Scientist: The target is a polymerase beta nucleotidyltransferase domain-containing protein from Campylobacterota: MINKNIIIQELKNIKPLYEKEGIILVGLFGSYAQDKQHQFSDIDIAYKMDYKKFSQKYKDGFSKLLRIDAIKNELTDRFKTRVDLVPDENKKLFDRLLYV

The starting nanobody, numbered sequentially along its chain, is: EVQLVESGGGLVQPGGSLRLSCAASGRILKILLSAWYRQAPGKGRELVAGILDSGYIEYADSVKGRFTISRDNAKNTLYLQMNSLRPEDTAVYYCVALVRLRRGRPSRYRPRGVYWGQGTLVTVSS

Predicted structure:
Amino acid sequence: MINKNIIIQELKNIKPLYEKEGIILVGLFGSYAQDKQHQFSDIDIAYKMDYKKFSQKYKDGFSKLLRIDAIKNELTDRFKTRVDLVPDENKKLFDRLLYV
Amino acid sequence: EVQLVESGGGLVQPGGSLRLSCAASGRILKILLSAWYRQAPGKGRELVAGILDSGYIEYADSVKGRFTISRDNAKNTLYLQMNSLRPEDTAVYYCVALVRLRRGRPSRYRPRGVYWGQGTLVTVSS
Repeated sequence: MINKNIIIQELKNIKPLYEKEGIILVGLFGSYAQDKQHQFSDIDIAYKMDYKKFSQKYKDGFSKLLRIDAIKNELTDRFKTRVDLVPDENKKLFDRLLYV
Repeated sequence: EVQLVESGGGLVQPGGSLRLSCAASGRILKILLSAWYRQAPGKGRELVAGILDSGYIEYADSVKGRFTISRDNAKNTLYLQMNSLRPEDTAVYYCVALVRLRRGRPSRYRPRGVYWGQGTLVTVSS
């Protein structure tokens, strides 16, 4: 079972790739961030959208939703564990957010 | 695991009508979002119309009042009624769906997938 340190390092490694299209990986939260994960826990990742940059390729709301879901799948495949992406909404919604 | 098949495209004169269908098959628990996109020669793919599982519908401005999206959830089929067709509507039309899949895993989690059809050609020409 992977741990928060491995997840954070890999997120830092790939962060620039997603930033090129306008998706900014912010951090890890949830059970993995708190060392409370079990074998069926999701990896919970907070993100921000650079709306102008993301809209260069994904011009309508439907295409944006589809791309975000595709990114979840890419991360799930990378970590071999279900990933959930949650918008950061510019507020402290997360009890313990480990920044990337 | 999921296949989308479009049908109903063809050659039609300006002012004519066509009805496109997109049949989804496979391990589908629920379609969360479905839409029609189109791609004209030499242009990018653009939204035509989309519908969320909530019933929210969005149309591209260029087709409002002429096209109607609808769905039959019992058949997992998405429709696009295209009226008052114009030459600029000529394109390959693709359906897309975000699908929650049926997977009998011990977890209560239901995986999602995005699936595209191969497209159906609509040509509007006199």

Colleague: All structures and binding outcomes here are computed predictions, untested by experiment.

Scientist: In the first trial, what does changing the binder's Pro111 to Asp do?

Colleague: The design is more likely to bind, by the model, so Asp111 is carried forward. Proline at this CDR3 position has no steady partner, whereas aspartate forms a salt bridge with the target's Arg82. The binder's Arg112 also stops sitting near that like charge, and its Arg110 meets target Asn73.

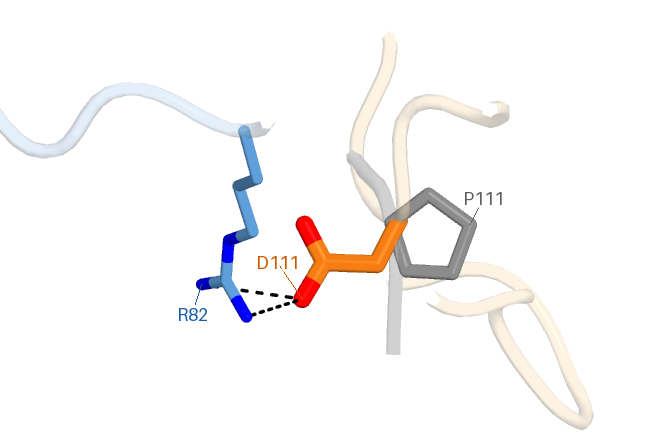
Pro111 to Asp beside target Arg82, with the old side chain gray, the new one orange and target residues blue. In every panel, a dashed line is a polar contact in that particular model; only those that persist from model to model count as bonds in the text.

Scientist: And Val114 to Tyr, also in CDR3?

Colleague: Predicted binding becomes less likely, and valine stays. Tyrosine keeps valine's contact with target Leu66 and reaches Ala70 too, while binder Arg108 meets target Phe40. Added contacts don't explain the decline, though the ring may be too bulky here.

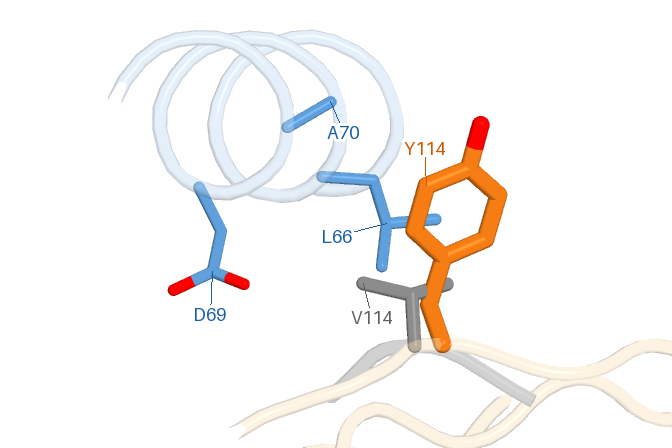
Val114 to Tyr, with target Leu66, Asp69 and Ala70.

Scientist: What about Arg112 to Thr in the same loop?

Colleague: The model makes this design far more likely to bind, and the substitution is kept. Arginine forms a salt bridge with target Asp69 but brings its positive charge close to Lys72. Small, neutral threonine hydrogen-bonds to both, and its backbone bonds to target Asn73. The binder's Asp111 also gains a salt bridge with that lysine. Turning a repelling neighbor into a partner probably outweighs the lost bridge.

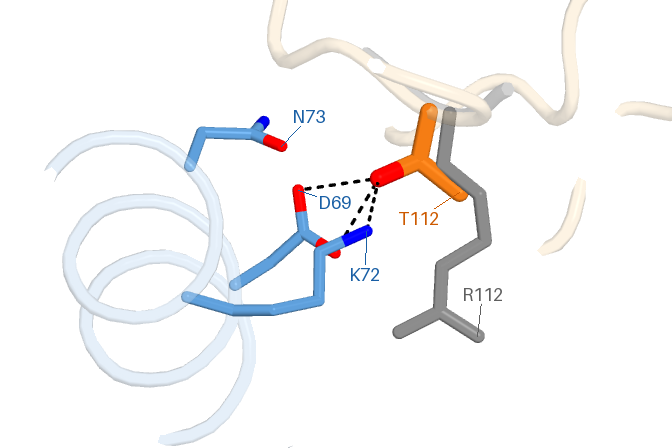
Arg112 to Thr, with target Asp69, Lys72 and Asn73.

Scientist: Suppose Leu33 to Trp in CDR1 comes with Arg110 to Leu and Val114 to Trp in CDR3?

Colleague: That variant is far less likely to bind, by the model, and is dropped. In the best design so far, Leu33 lies against the target's Phe62, Leu65 and Leu66, and Val114 against Leu66. Arg110 touches target Asn73 and forms a salt bridge with Asp77. The variant cannot be placed reliably, so crowding and the missing charge are only possible causes.

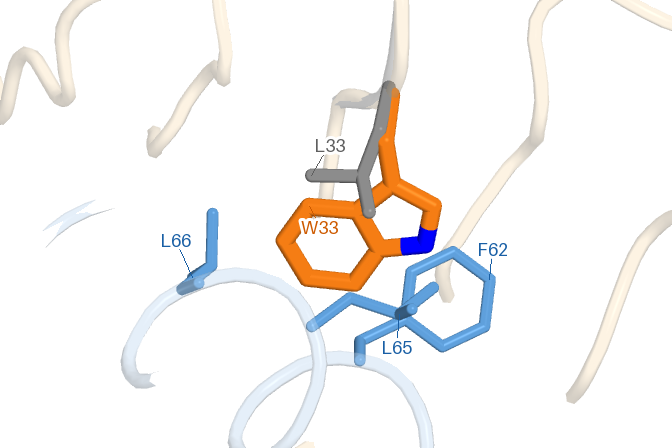
Leu33 to Trp near target Phe62, Leu65 and Leu66, with the variant laid onto the earlier pose.

Scientist: How do Tyr109 to Asn, Arg110 to Gly and Thr112 to Ile fare together in CDR3?

Colleague: Modeled binding is far less likely, so none is kept. They remove the ring resting on target Lys80 and Thr81, the charge paired with Asp77, and the hydroxyl bonded to Asp69 and Lys72. Losing these plausibly unfastens the loop, but no dependable arrangement emerges and the blame cannot be divided.

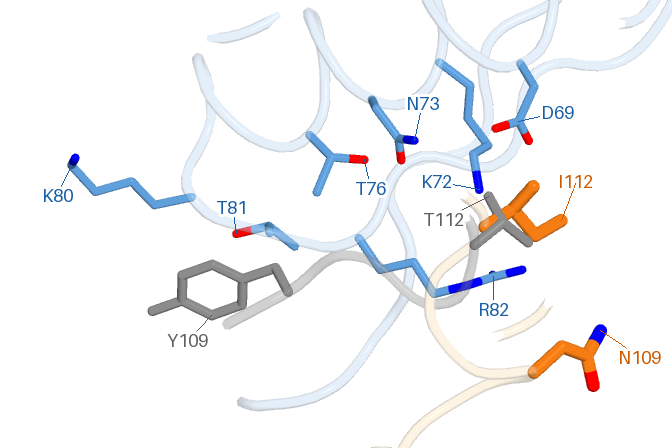
Thr112 to Ile and Tyr109 to Asn, overlaid on the earlier pose near target Asp69, Lys72, Lys80 and Thr81.

Scientist: What happens with Ile51 to Leu in CDR2?

Colleague: The predicted chance of binding is about the same, and isoleucine remains. Both similarly sized hydrophobic side chains merely graze target Phe62.

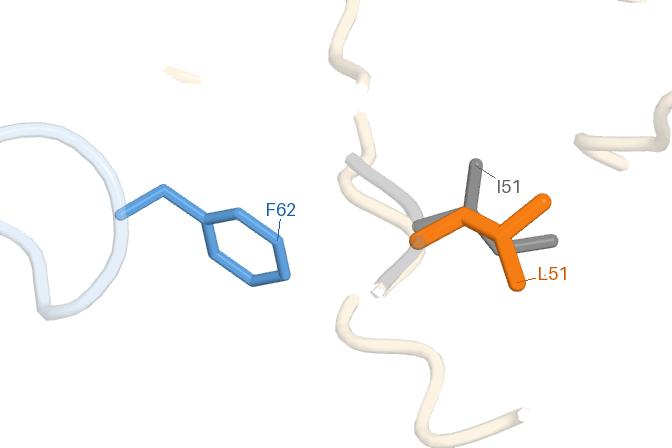
Ile51 to Leu beside target Phe62.

Scientist: And Ala35 to Trp in CDR1?

Colleague: By the model, it is far less likely to bind, so alanine stays. Alanine only brushes target Phe62, and with tryptophan the binder has no trustworthy placement. My inference is that there is too little room for a large ring.

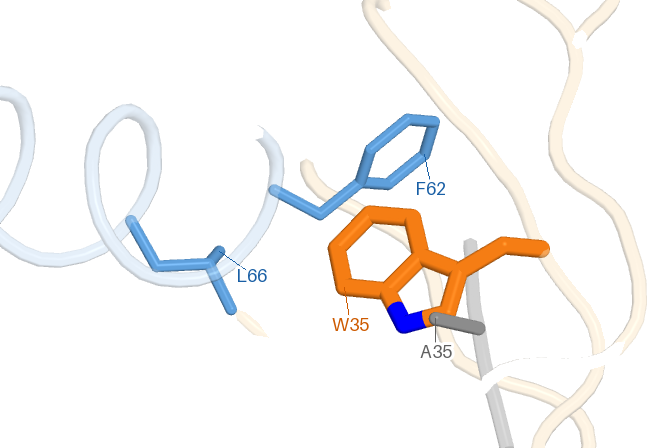
Ala35 to Trp, with target Phe62 and Leu66.

Scientist: What comes of Leu33 to Ile, with Arg108 to Asp and Tyr109 to Lys in CDR3?

Colleague: Binding is about as likely as before in the model, and the set is not adopted. Isoleucine retains target Phe62 and Leu65 but loses Leu66, and binder Tyr56 leaves Phe62. Neither residue at binder position 108 has a steady partner, while Lys109 lies along target Lys80 and Thr81 as tyrosine does. The changes seem tolerated, though their effects could cancel.

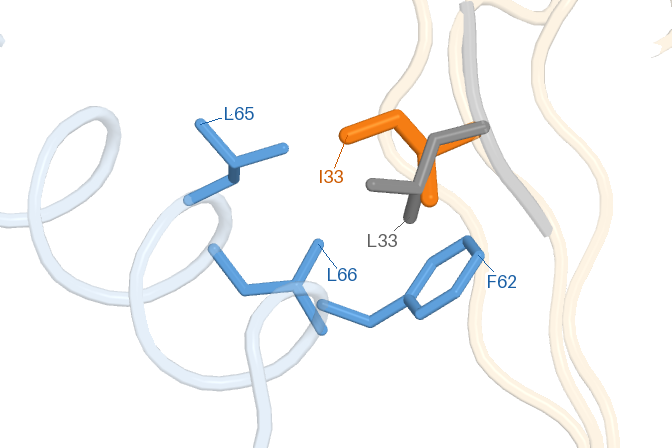
Leu33 to Ile, with target Phe62, Leu65 and Leu66.

Scientist: How about Tyr56 to Arg in CDR2?

Colleague: The modeled likelihood of binding hardly moves, so tyrosine remains. Its contact with target Phe62 disappears and arginine finds no lasting replacement, which suggests that this contact is dispensable.

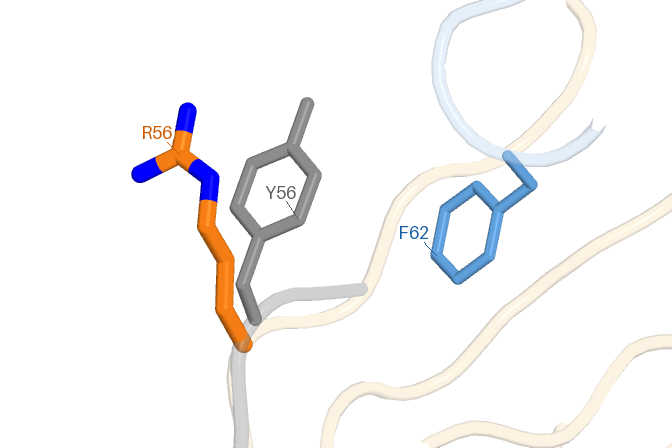
Tyr56 to Arg beside target Phe62.

Scientist: What does Ile51 to Pro do?

Colleague: It leaves the design less likely to bind, by the model, and is discarded. Proline engages target Phe62 more fully than isoleucine, and binder Ala35 and Tyr37 join it. However, binder Leu52 and Tyr56 lose that ring, and Leu33 loses target Leu66. Since leucine is tolerated here, proline's constrained backbone may be distorting the surrounding surface.

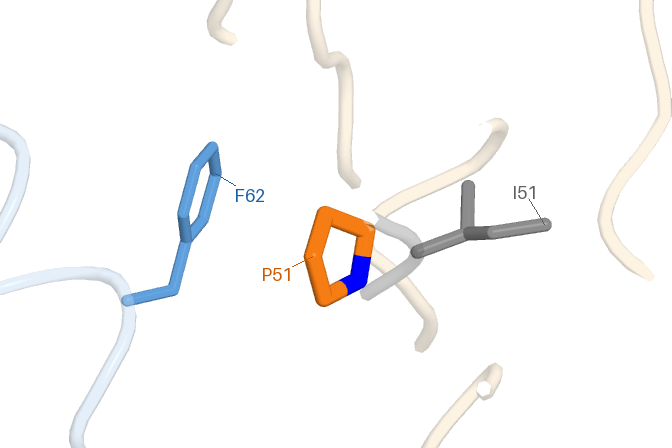
Ile51 to Pro beside target Phe62.

Scientist: And Tyr56 to Trp?

Colleague: The model finds it about equally likely to bind, and tyrosine is retained. Either aromatic ring rests against target Phe62. Taken with the arginine trial, this points to a permissive position.

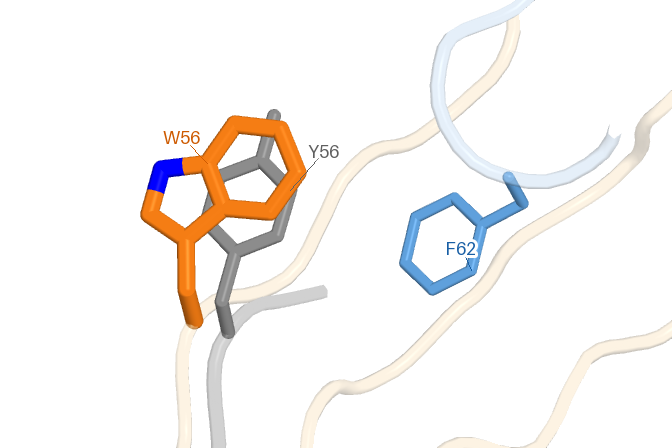
Tyr56 to Trp beside target Phe62.

Scientist: What if Gly50 to Tyr and Leu52 to Ile in CDR2 accompany Leu98 to Ile in CDR3?

Colleague: Together they make predicted binding less likely and are set aside. Where glycine just skims target Phe62, tyrosine contacts Gly61, Phe62 and Leu65. Binder residue 52 trades Phe62 for a faint touch on Leu65, and residue 98 adds target Leu66 to its contact with Asp69.

Other binder residues gather around Phe62, but Tyr56 leaves it, Leu33 loses Leu66, and Tyr37 loses its hydrogen bond to the backbone of target Ser63. The rearrangement may cost more than it adds, though no single substitution is isolated.

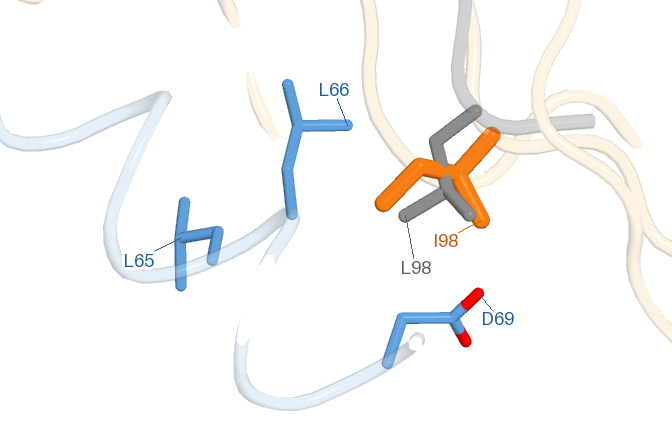
Leu98 to Ile, with target Leu65, Leu66 and Asp69.

Scientist: How does Glu58 to Asp in CDR2 fare with Tyr109 to Lys and Val114 to Thr?

Colleague: This combination is more likely to bind, by the model, and becomes the best design so far. The shorter Asp58 still contacts target Phe62. Lys109 gives up tyrosine's contacts with target Lys80 and Thr81 and only skims Thr76 and Arg82, while Thr114 touches target Leu66 more lightly than valine. The binder's Thr112 gains a side-chain hydrogen bond to target Asn73. That may contribute, but no one substitution can take the credit.

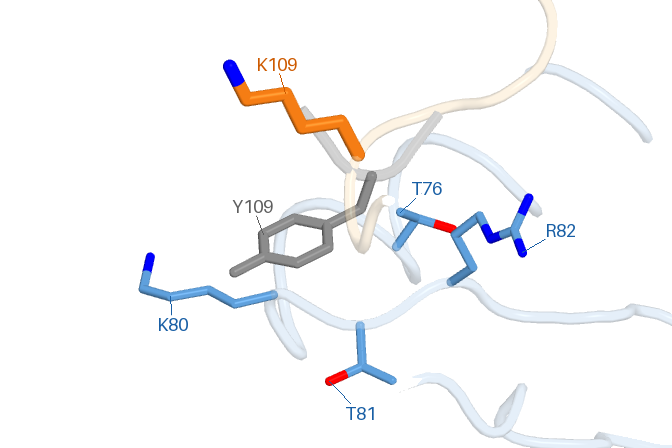
Tyr109 to Lys, with target Thr76, Lys80, Thr81 and Arg82.

Scientist: What about Ile51 to Asn, plus Val96 to Tyr and Arg110 to Gln in CDR3?

Colleague: The prediction is that binding is far less likely, so all are dropped. Beforehand, Ile51 grazes target Phe62, Val96 sits against target Leu66, and Arg110 engages target Asn73 and Asp77. Glutamine cannot form the salt bridge, tyrosine adds bulk, and asparagine makes a hydrophobic position polar. Without a reliable bound structure, any of these could be responsible.

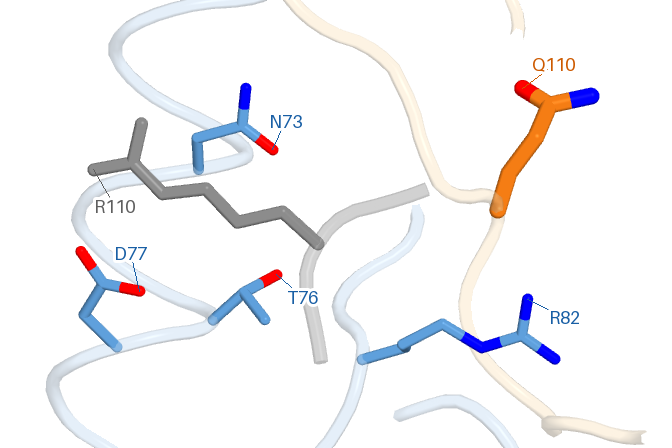
Arg110 to Gln, overlaid on the earlier pose near target Asn73, Thr76, Asp77 and Arg82.

Scientist: And Leu33 to Trp, Arg108 to Trp and Thr112 to Asp?

Colleague: These make the design far less likely to bind in the model, and none carries forward. Trp33 keeps leucine's partners, but Trp108 loses the contact that arginine now makes with target Phe40. Asp112 forfeits threonine's hydrogen bonds and only brushes target Lys72 and Arg82, perhaps repelled by Asp69.

The binder shifts as well. Its Tyr37 moves from target Asp60 toward Leu66, and its Thr114 bonds to target Asp69, while its Asp58 and Val96 lose Phe62 and Leu66 respectively. The broken polar network is a plausible cause, though not an isolated one.

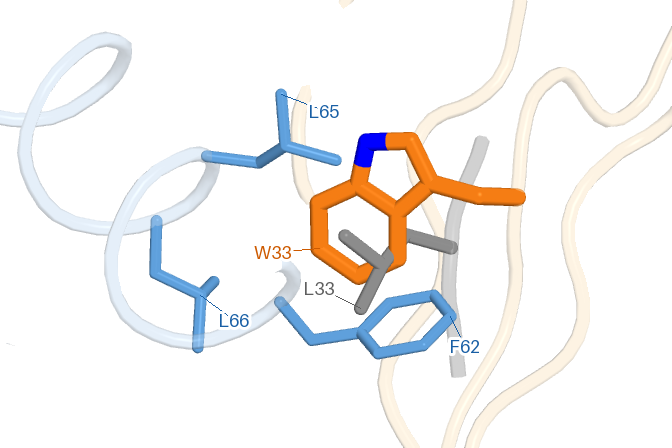
Leu33 to Trp, with target Phe62, Leu65 and Leu66.

Scientist: What follows from Ile51 to Leu, with Ser107 to Asp and Thr114 to Arg in CDR3?

Colleague: Binding is less likely, by the model, and the best design so far stands. Leu51 still grazes target Phe62, Arg114 contacts target Leu66 more fully than threonine, and Lys109 reaches target Lys80. But Asp107 loses serine's backbone hydrogen bond to target Arg82, and binder Pro106 and Arg108 leave target Phe40. Leu51 alone makes little difference earlier, so suspicion falls on the CDR3 substitutions.

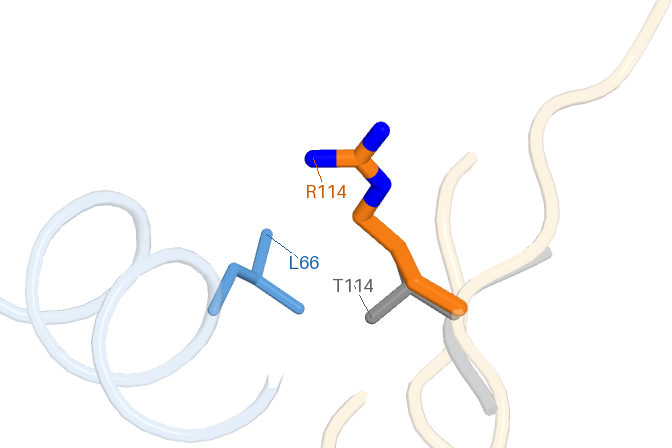
Thr114 to Arg beside target Leu66.

Scientist: Which design ranks best overall?

Colleague: The one carrying Glu58 to Asp, Tyr109 to Lys, Pro111 to Asp, Arg112 to Thr and Val114 to Thr. By the model, it is far more likely to bind than the start, and its interface is confidently predicted. Its sequence is: EVQLVESGGGLVQPGGSLRLSCAASGRILKILLSAWYRQAPGKGRELVAGILDSGYIDYADSVKGRFTISRDNAKNTLYLQMNSLRPEDTAVYYCVALVRLRRGRPSRKRDTGTYWGQGTLVTVSS

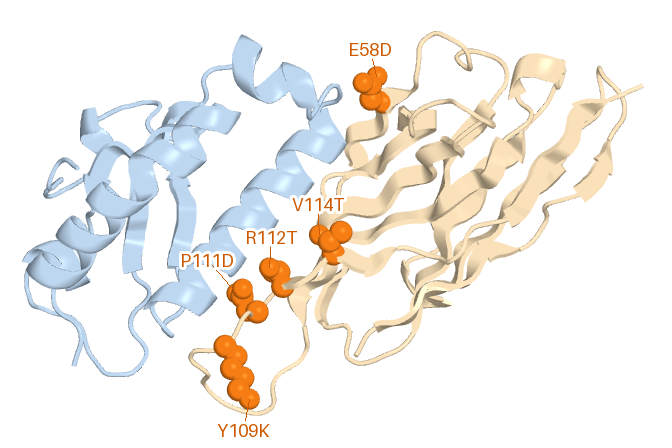
The final complex, with the target pale blue, the binder pale orange and side chains that differ from the start as orange spheres.

Scientist: So what does this target want from a binder?

Colleague: The predictions favor a CDR3 that matches the target's mixed charges. The clearest evidence is for acidic Asp111, between target Lys72 and Arg82, and small, neutral Thr112, hydrogen-bonded to target Asp69, Lys72 and Asn73. A positive Arg110 facing target Asp77 also looks useful, as do the contacts of binder residues 106 to 108 with target Phe40 and Arg82, though only combined trials support these.

The target's hydrophobic Phe62, Leu65 and Leu66 appear to suit moderate aliphatic side chains, supplied by the binder's Leu33, Leu47, Leu52 and Val96. Beside them, framework Tyr37 hydrogen-bonds to target Asp60 and Ser63. Binder position 56 tolerates variety, but the predictions favor avoiding large rings at 35 and 114, proline at 51, and a positive charge at 112 next to the target's Lys72.